# Shaping a nanobody against a Chloroflexota nucleotidyltransferase domain

The target, a nucleotidyltransferase domain-containing protein from Chloroflexota: MMAQAVVSSTPQKDLQQAVQILKDAGCSAVYLFGSQAKGNAHDQSDIDLAIQGCPEGRFFHLVGQLYMELDTRIDLVDLDNQGDPFVRRLIASGELVPIV

The starting binder, a nanobody (VHH) of 118 residues: QVKLEESGGGLVQAGGSLRLSCAASGRTSSIIVMGWFRQTPGKERELVAAINWRSGSTHYADSVKGRFTISRDNAKSTVYLQMNSLKPEDTAVYYCAALTRRGSTEYWGPGTQVTVSS

This is the structural model for those sequences.
Amino acid sequence: MMAQAVVSSTPQKDLQQAVQILKDAGCSAVYLFGSQAKGNAHDQSDIDLAIQGCPEGRFFHLVGQLYMELDTRIDLVDLDNQGDPFVRRLIASGELVPIV
Amino acid sequence: QVKLEESGGGLVQAGGSLRLSCAASGRTSSIIVMGWFRQTPGKERELVAAINWRSGSTHYADSVKGRFTISRDNAKSTVYLQMNSLKPEDTAVYYCAALTRRGSTEYWGPGTQVTVSS
């Protein structure tokens, strides 16, 4: 358990670590979306992250690493998969919040 | 603890289509991601496509985008790879793989041969 200093749930430490893992792996951009980005997350909310520039071949094991190293459930979306209607809607909506 | 079995491989002409299936059994509730890899002799396995098991979000290698589609049926614990517009360079053994939460254990199927003739 869990810091309760903000409207967002306690997974703030895991978010910072997830971003570090993704940047260290070589992803060129990381974005937050979903409940964490909107400020209405609760203690058991997933962390919804979207990435650009995932190094070729790394996606499968990168998801595994996030789940191995973090307590919070992560959904990792590949923004370079623009054939997916969800990805196109996500990009068009303005919902993505950059996290360098 | 998780067992994977591929099916659907075979011989197909260039431009054709093939659908691979991978049935997962055992402790399938622990699966976090499933994917398809392929391997040609003398090369390392390469990721073809992946699907996040809970959310259904997908990822593809650049060489197959627009031609291959990964999908899932969670009720059957099965993942599929629809392969369209096949090319001779898609010839490989295709492996289904799964990762489970916190176990770091990778599970692999025995593989299925896909051969695309020109």
């Amino acid at each position: 358990m869990m810091a309760q200093a903000v409207v967002s749930s306690t997974p703030q430490k895991d978010l910072q670590q997830a971003v570090q893992i993704l940047k260290d792996a070589g992803c060129s951009a990381v974005y937050l979306f979903g409940s964490q980005a909107k400020g209405n997350a609760h203690d058991q909310s997933d962390i919804d992250l979207a990435i650009q520039g995932c190094p070729e071949g790394r996606f499968f094991h990168l998801v595994g690493q996030l789940y191995m190293e973090l307590d919070t459930r992560i959904d990792l979306v590949d923004l370079d998969n623009q054939g997916d209607p969800f990805v196109r809607r996500l990009i068009a909506s303005g919902e993505l919040v950059p996290i360098v | 603890q998780v067992k994977l079995e591929e099916s659907g491989g075979g011989l197909v002409q260039a431009g054709g289509s093939l659908r691979l299936s991978c049935a997962a059994s055992g402790r399938t509730s622990s699966i976090i991601v499933m994917g398809w890899f392929r391997q040609t002799p003398g090369k390392e396995r390469e990721l073809v496509a992946a699907i996040n098991w809970r959310s259904g979000s997908t990822h593809y290698a650049d060489s197959v985008k627009g031609r291959f589609t990964i999908s899932r049926d969670n009720a059957k614990s099965t993942v599929y790879l629809q392969m369209n517009s096949l090319k001779p360079e898609d010839t490989a053994v295709y492996y289904c793989a799964a990762l489970t939460r916190r176990g770091s254990t990778e599970y692999w199927g025995p593989g299925t041969q896909v051969t695309v003739s020109s």

Residues are numbered sequentially along each chain, not by an antibody scheme. Every structure and every effect on binding described here was computed rather than measured.

The site had two parts. Target helices presented a largely hydrophobic surface, including F59, F60, H61, V63 and Y67, which the starting binder covered with its CDR loops and framework residues F37 and L47. Beside it, target strands and loops carried the polar residues D71, R73, D75, D78 and N81, met mainly by CDR2 and part of CDR3.

Each candidate was made from the current lead, the best design so far, and compared with it. The starting binder was the first lead.

## 1. I32L/L99G

Binder I32 in CDR1 rested against target Y67, and binder L99 in CDR3 against target F60. In the prediction, I32L/L99G seemed to hurt binding and was dropped.

L32 still met target Y67, but G99 hardly reached F60, and binder K65 lost its hydrogen bond to the backbone of target D80. Removing a leucine from an aromatic ring was the likelier cost, although neither swap was tested alone.

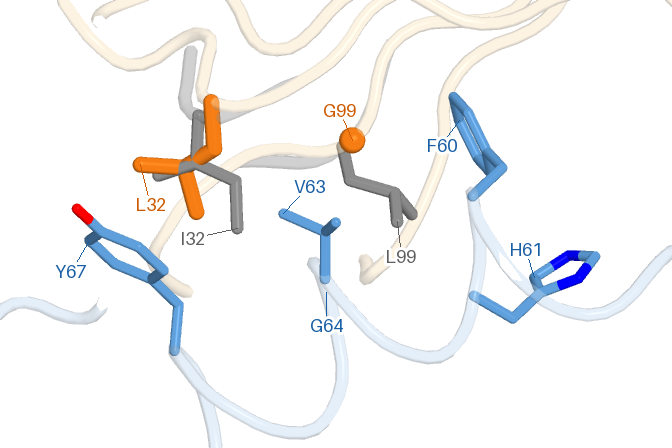
I32L/L99G, with old side chains in gray, new ones in orange, and target F60, H61, V63, G64 and Y67 in blue. The close-ups each come from a single predicted structure, whose polar contacts are dashed; the description keeps to bonds found in a majority of the models.

## 2. R101K

Binder R101 in CDR3 made a hydrogen bond to the backbone of target D71. According to the prediction, R101K made the binder no better or worse at holding the target, so the lead stood.

The lysine kept the positive charge but lost the bond, only brushing target Y67 and L70. That bond apparently contributed little.

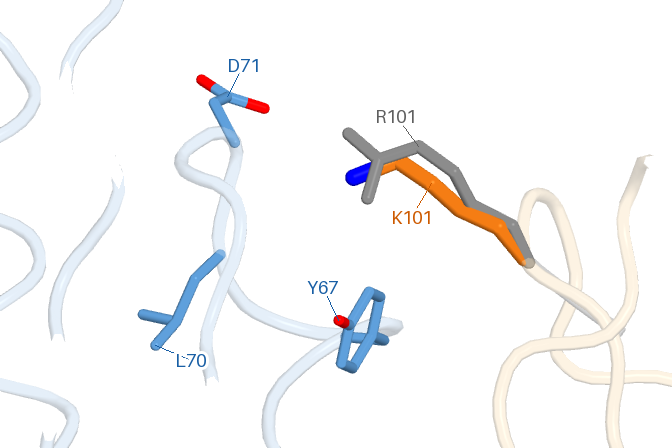
R101K with target Y67, L70 and D71.

## 3. R102K

The next CDR3 residue, R102, formed a salt bridge with target D71. The binder bearing R102K was predicted to engage the target about as tightly as the current lead, and was not adopted.

K102 had no lasting contact with the target. Exposed salt bridges often yield little because water solvates the separated charges well, which may explain why this one was dispensable.

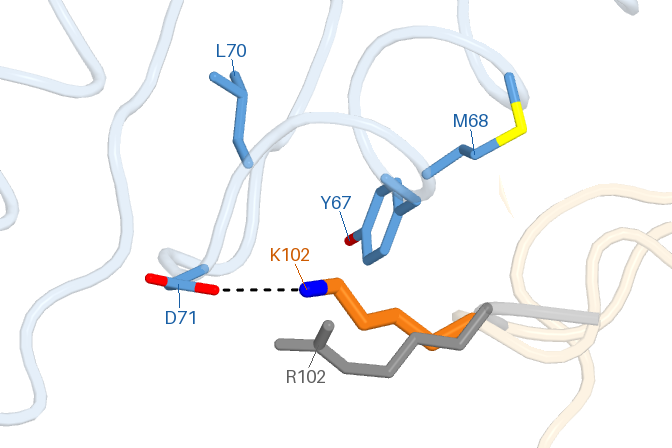
R102K with target Y67, M68, L70 and D71.

## 4. A50I/E106H

Binder A50 in CDR2 sat against target F59, while E106 in CDR3 lay against target H61 and hydrogen-bonded to it. With A50I/E106H, predicted binding went down sharply, and the pair was discarded.

The binder could no longer be placed reliably, leaving no contacts to interpret. Isoleucine may have crowded a space suited to a methyl group, or histidine may have been a poor partner for target H61.

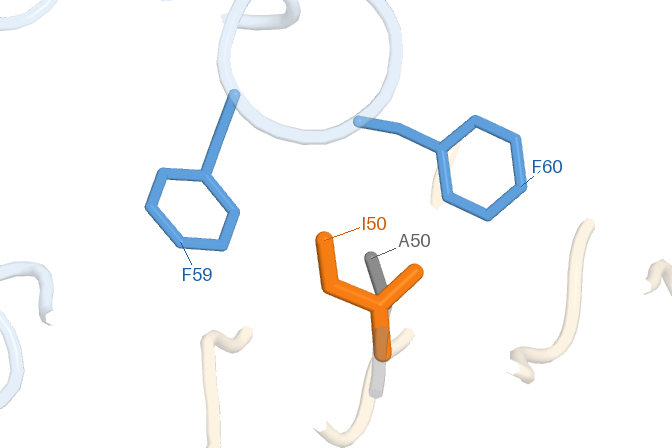
A50I with target F59 and F60.

## 5. A98T

Binder A98 in CDR3 only grazed target F60. A98T seemed not to matter for computed binding and was left behind.

Threonine made the same marginal contact. Its extra methyl and hydroxyl groups apparently found nothing useful on the target.

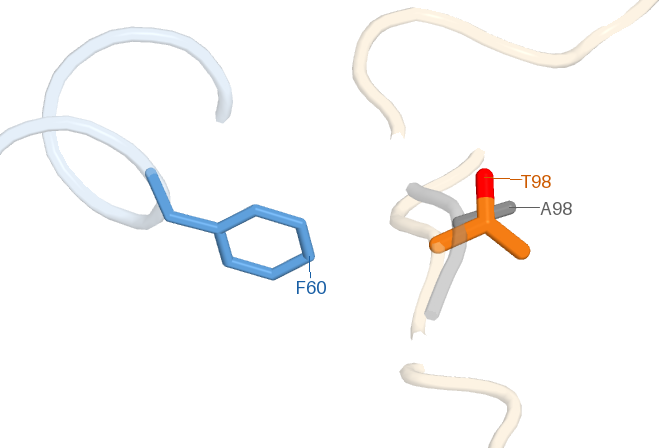
A98T with target F60.

## 6. A98V

The same binder alanine, at the fringe of target F60, next became valine. The prediction had A98V holding the target about as well as the current lead, which stayed.

Valine also scarcely met the ring. With polar and nonpolar side chains of similar shape giving the same result, position 98 looked tolerant of small residues.

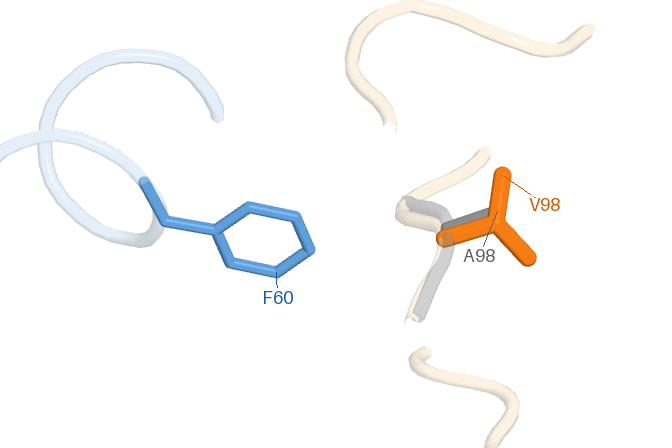
A98V with target F60.

## 7. S104I

Binder S104 in CDR3 made glancing contact with target M68. The S104I candidate was expected to engage the target about as tightly as the current lead and was not kept.

Isoleucine did settle against target Y67 and M68, so the contacts alone did not explain the result. Added hydrophobic contact need not bring a net gain.

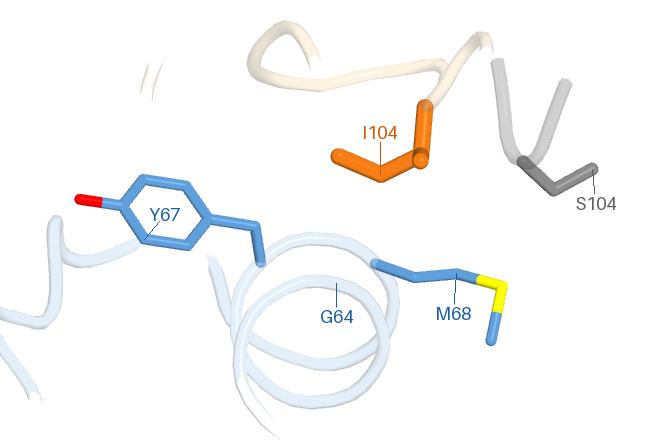
S104I with target G64, Y67 and M68.

## 8. R54N/S57K

In CDR2, binder R54 lay against target R73 despite their like charges, and S57 hydrogen-bonded to the backbone of target L76. Modelled binding fell steeply with R54N/S57K, and the lead was unchanged.

N54 hardly reached target R73. K57 gave up the backbone bond, stretched across target D75, V77 and F86, and formed a salt bridge with D75. Elsewhere, binder F37 lost contact with target H61. Removing a repulsion and adding a salt bridge looked favorable on paper, but a charge beside nonpolar V77 and F86, or the loss of arginine's reach, may have cost more.

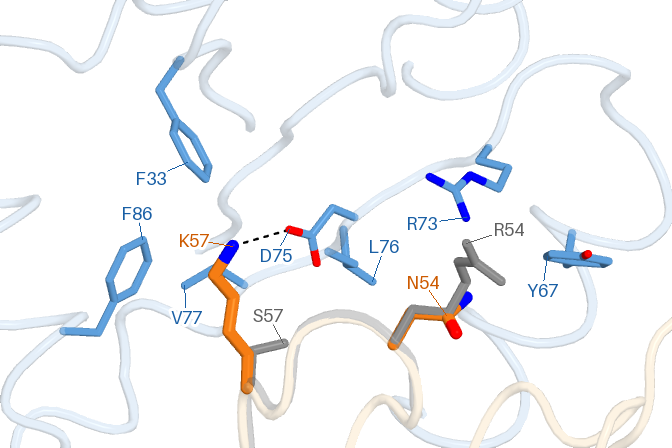
R54N/S57K with target F33, Y67, R73, D75, L76, V77 and F86.

## 9. V33L

Binder V33 in CDR1 nestled against target F60 and V63. V33L seemed to help binding in the prediction, and this candidate became the current lead.

Leucine kept both partners, and its extra carbon probably filled the hydrophobic space better. CDR2 contacts changed too: binder S57 gained packing with target V77 and F86, and the backbone of binder T58 bonded to target D84. Hydrogen bonds from binder S55 to target D75 and from binder K65 to the target D80 backbone disappeared. The gain belonged to this one swap, though some of it may have come through these distant adjustments.

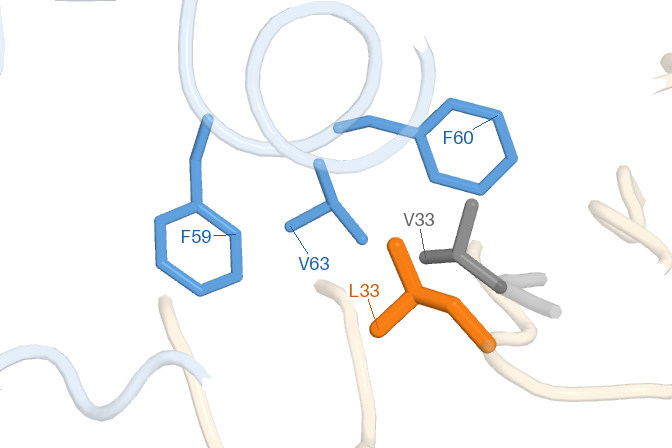
V33L with target F59, F60 and V63.

## 10. S55I/S104G

In the new lead, binder S55 in CDR2 only skimmed target D75. Binder S104 now lay against target Y67 and M68 and hydrogen-bonded to the G64 backbone. According to the prediction, S55I/S104G made the binder better at holding the target, and both swaps joined V33L in the lead.

I55 pressed against target D75 and F86, whereas G104 retained only faint contact with the serine's three partners. New nonpolar contact with F86 was a plausible source of the gain, but glycine might also have eased the CDR3 backbone. The credit could not be divided.

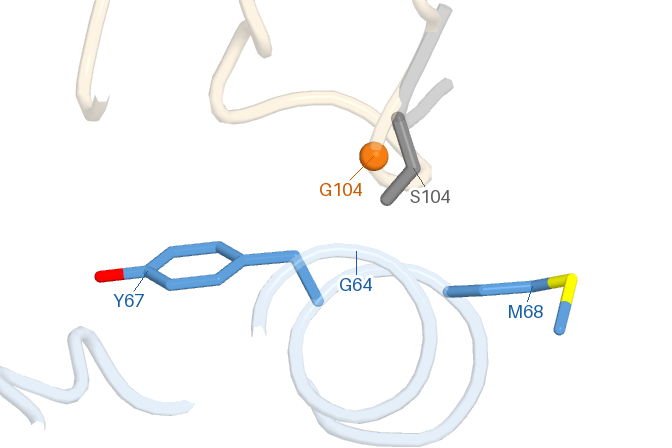
S104G with target G64, Y67 and M68.

## 11. S57V/T58N

Binder S57 touched target V77 and F86, and its CDR2 neighbor T58 bonded to target N81 and D84 through both backbone and side chain. The binder bearing S57V/T58N was predicted to engage the target less tightly than the current lead and was set aside.

V57 kept the same partners. N58 preserved the backbone hydrogen bonds and the side-chain bond to target D84, but lost the one to N81. That loss, or a branched valine in close quarters, could have caused the decline.

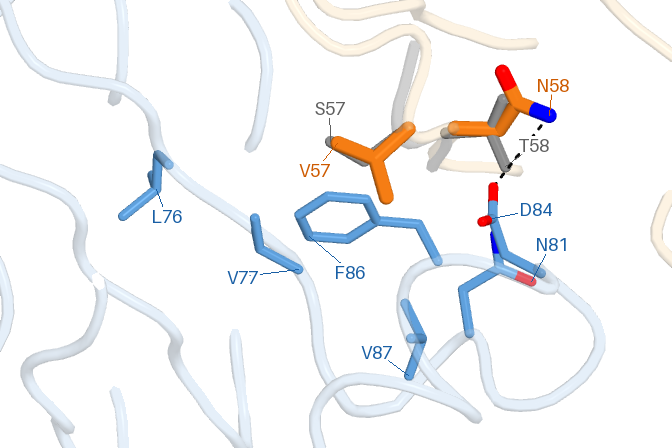
S57V/T58N with target L76, V77, N81, D84, F86 and V87.

## 12. L33A/I55S

Binder L33 covered target F60 and V63, and binder I55 leaned on target D75 and F86. Computed binding went down with L33A/I55S, so the lead kept both larger residues.

A33 merely grazed target F60, S55 did the same at D75, and binder E106 lost its packing against F60. The result was consistent with a need for aliphatic bulk at these sites, without showing which loss mattered more.

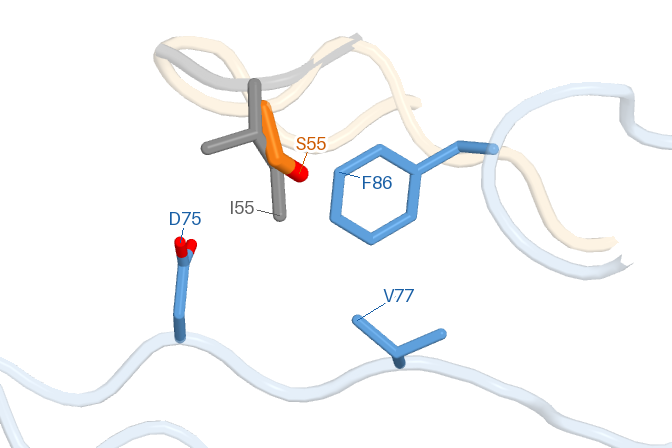
I55S with target D75, V77 and F86.

## 13. L33Y/G35W

In CDR1, binder L33 contacted target F60 and V63, while G35 lay just within reach of F60. L33Y/G35W seemed to hurt predicted binding badly and was rejected.

The binder shifted on the target. Y33 touched target V63 and hydrogen-bonded to the L76 backbone, while W35 only brushed F60 and V63. Binder I32 picked up target R73, and binder A50 and H59 picked up F60. In the framework, however, F37 left target F60, and L47 left target G57 and F59. Two large rings probably could not fit the original arrangement.

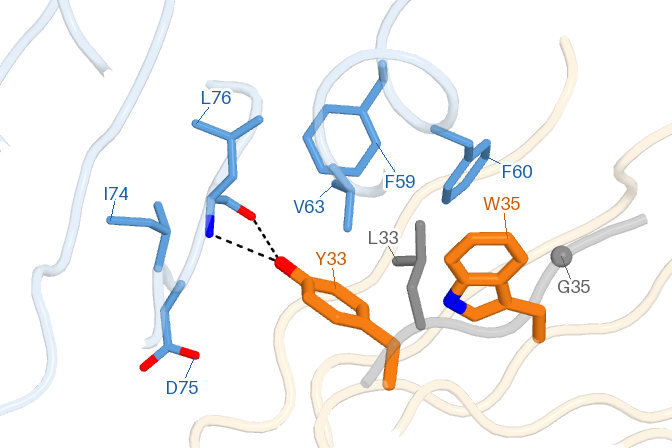
L33Y/G35W with target F59, F60, V63, I74, D75 and L76.

## 14. A50F/R54A

Binder A50 abutted target F59. Binder R54, still near target R73, by now formed salt bridges with target D46, D48 and D75. According to the prediction, A50F/R54A made the binder far worse at holding the target, and it went no further.

No dependable arrangement of the complex emerged. Alanine could not have paired with the acidic cluster, and phenylalanine may have collided with target F59. Both candidates that enlarged position 50 fared this way, but each carried a second swap.

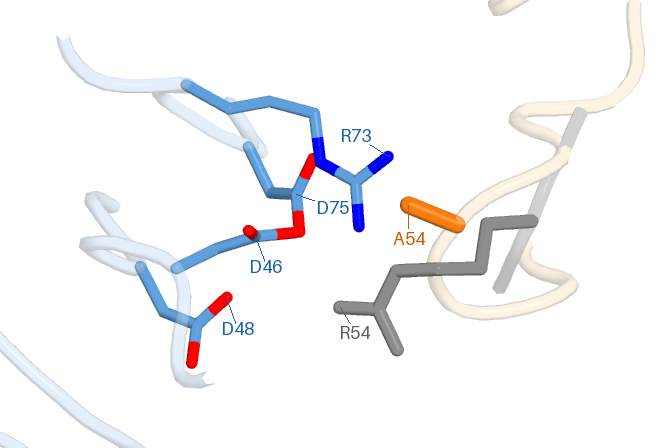
R54A with target D46, D48, R73 and D75.

## 15. S57A/G103R

Binder S57 sat against target V77 and F86, and G103 in CDR3 lightly touched target G64, Y67 and M68. The S57A/G103R candidate was modelled as engaging the target about as tightly as the current lead, which remained in place.

A57 kept both contacts, suggesting that small size mattered more there than the hydroxyl. R103 lay along target M68 and hydrogen-bonded to its backbone, while binder R101 lost its packing with target R73. These changes may have offset one another.

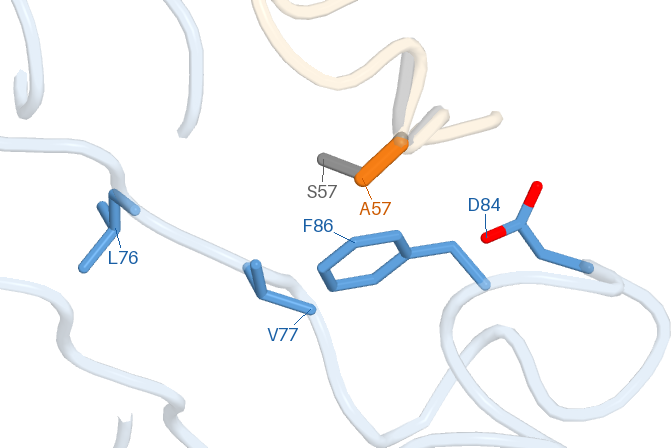
S57A with target L76, V77, D84 and F86.

## 16. H59M/L99A

Binder H59 in CDR2 rested on target F59 and hydrogen-bonded to target D78, while binder L99 spanned target F60, V63 and G64. Predicted binding dropped a long way with H59M/L99A, and neither swap was retained.

The binder's placement was too uncertain to read. Methionine lacks histidine's ring and hydrogen-bond donor, and alanine lacks leucine's reach, so either could have been responsible. As in candidate 1, trimming L99 accompanied a decline.

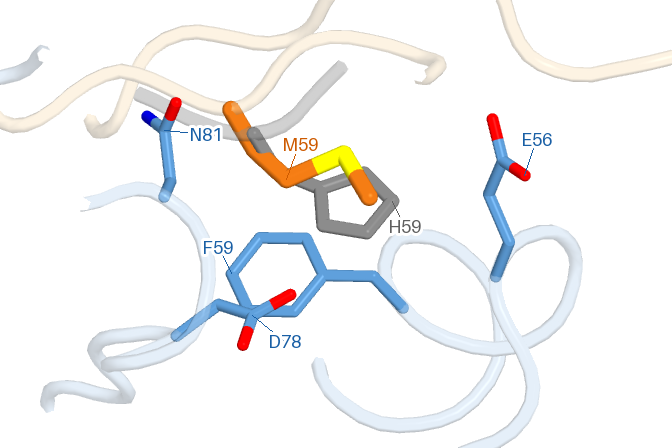
H59M with target E56, F59, D78 and N81.

## 17. G35K

Binder G35, with no side chain, had minimal contact with target F60. G35K seemed to do great harm to modelled binding, and the glycine stayed.

Lysine found no stable partner on the target. Binder A50 and H59 gained contact with target F60, and binder R54 with target D46, but framework F37 and L47 lost the same contacts as in candidate 13. This single swap suggested that a large residue at 35 prevented the framework from seating around target F60.

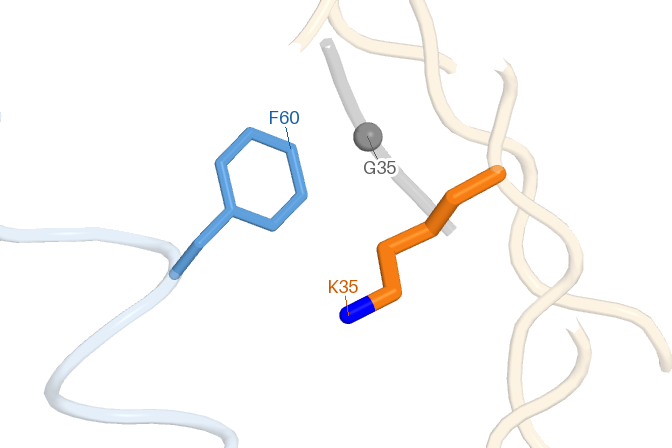
G35K with target F60.

## 18. G56H/R101E

Binder G56 in CDR2 lay at the edge of target D84. Binder R101 now rested against target Y67 and the like-charged R73. By prediction, G56H/R101E left the binder no better or worse at holding the target, and it was not carried forward.

H56 remained peripheral. E101 kept the contact with target Y67 and formed a salt bridge with R73. Turning repulsion into attraction brought no evident benefit in this pair, perhaps because water screened the charges.

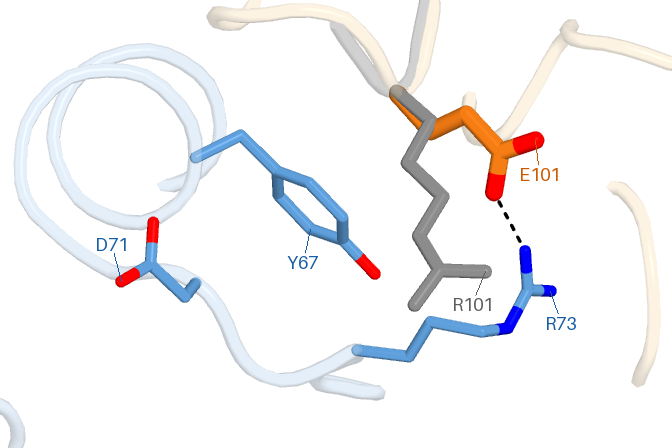
R101E with target Y67, D71 and R73.

## 19. R101K

Binder R101, lying against target Y67 and R73, was again replaced by lysine, this time in the updated lead. The R101K binder was predicted to engage the target about as tightly as that lead and did not replace it.

K101 retained only the contact with target Y67. Since arginine, lysine and glutamate all served similarly, position 101 appeared to have little preference for a particular charged group.

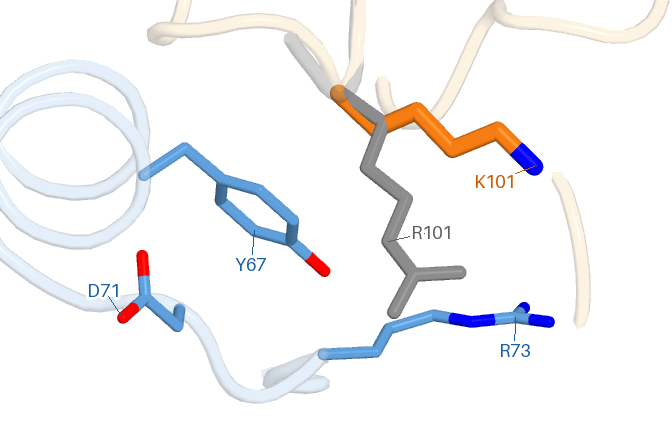
R101K with target Y67, D71 and R73.

## What this target wants from a binder

The best design was candidate 10, carrying V33L/S55I/S104G. Its predicted binding was far better than that of the starting nanobody, and its interface was modelled with confidence.

Its sequence: QVKLEESGGGLVQAGGSLRLSCAASGRTSSIILMGWFRQTPGKERELVAAINWRIGSTHYADSVKGRFTISRDNAKSTVYLQMNSLKPEDTAVYYCAALTRRGGTEYWGPGTQVTVSS

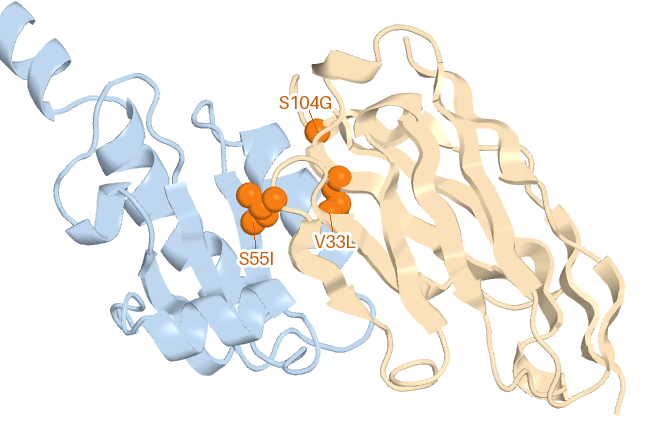
The whole final complex, with the target in pale blue, the binder in pale orange, and side chains that differ from the start as orange spheres.

On the helical surface, the predictions favored closely fitted hydrophobic side chains. Binder L33, F37, L47, A50, A97 and L99 surrounded target F59, F60 and V63, flanked by binder I32 on target Y67 and E106 on target H61. Leucine at 33 was the one improvement isolated by a single swap. Candidates that trimmed 33 or 99 fared worse, and those that enlarged G35 or A50 fared far worse, though among these only position 35 was changed alone.

Along the strands and loops, the predictions favored a CDR2 with arginine at 54 facing target D46, D48 and D75, isoleucine at 55 against target F86, and a small serine or alanine at 57. Binder T58 supplied hydrogen bonds to target N81 and D84, and binder H59 to target D78. These preferences, like glycine at 104, came from paired swaps and were therefore less certain.

Binder positions 56, 98 and 101 to 103 tolerated the swaps tried, with no sign that extra salt bridges at the CDR3 tip helped. Overall, the predictions favored preserving the CDR2 polar network and covering target F60 with medium-sized aliphatic residues, while avoiding bulk at binder positions 35 and 50 and a long, charged side chain at 57.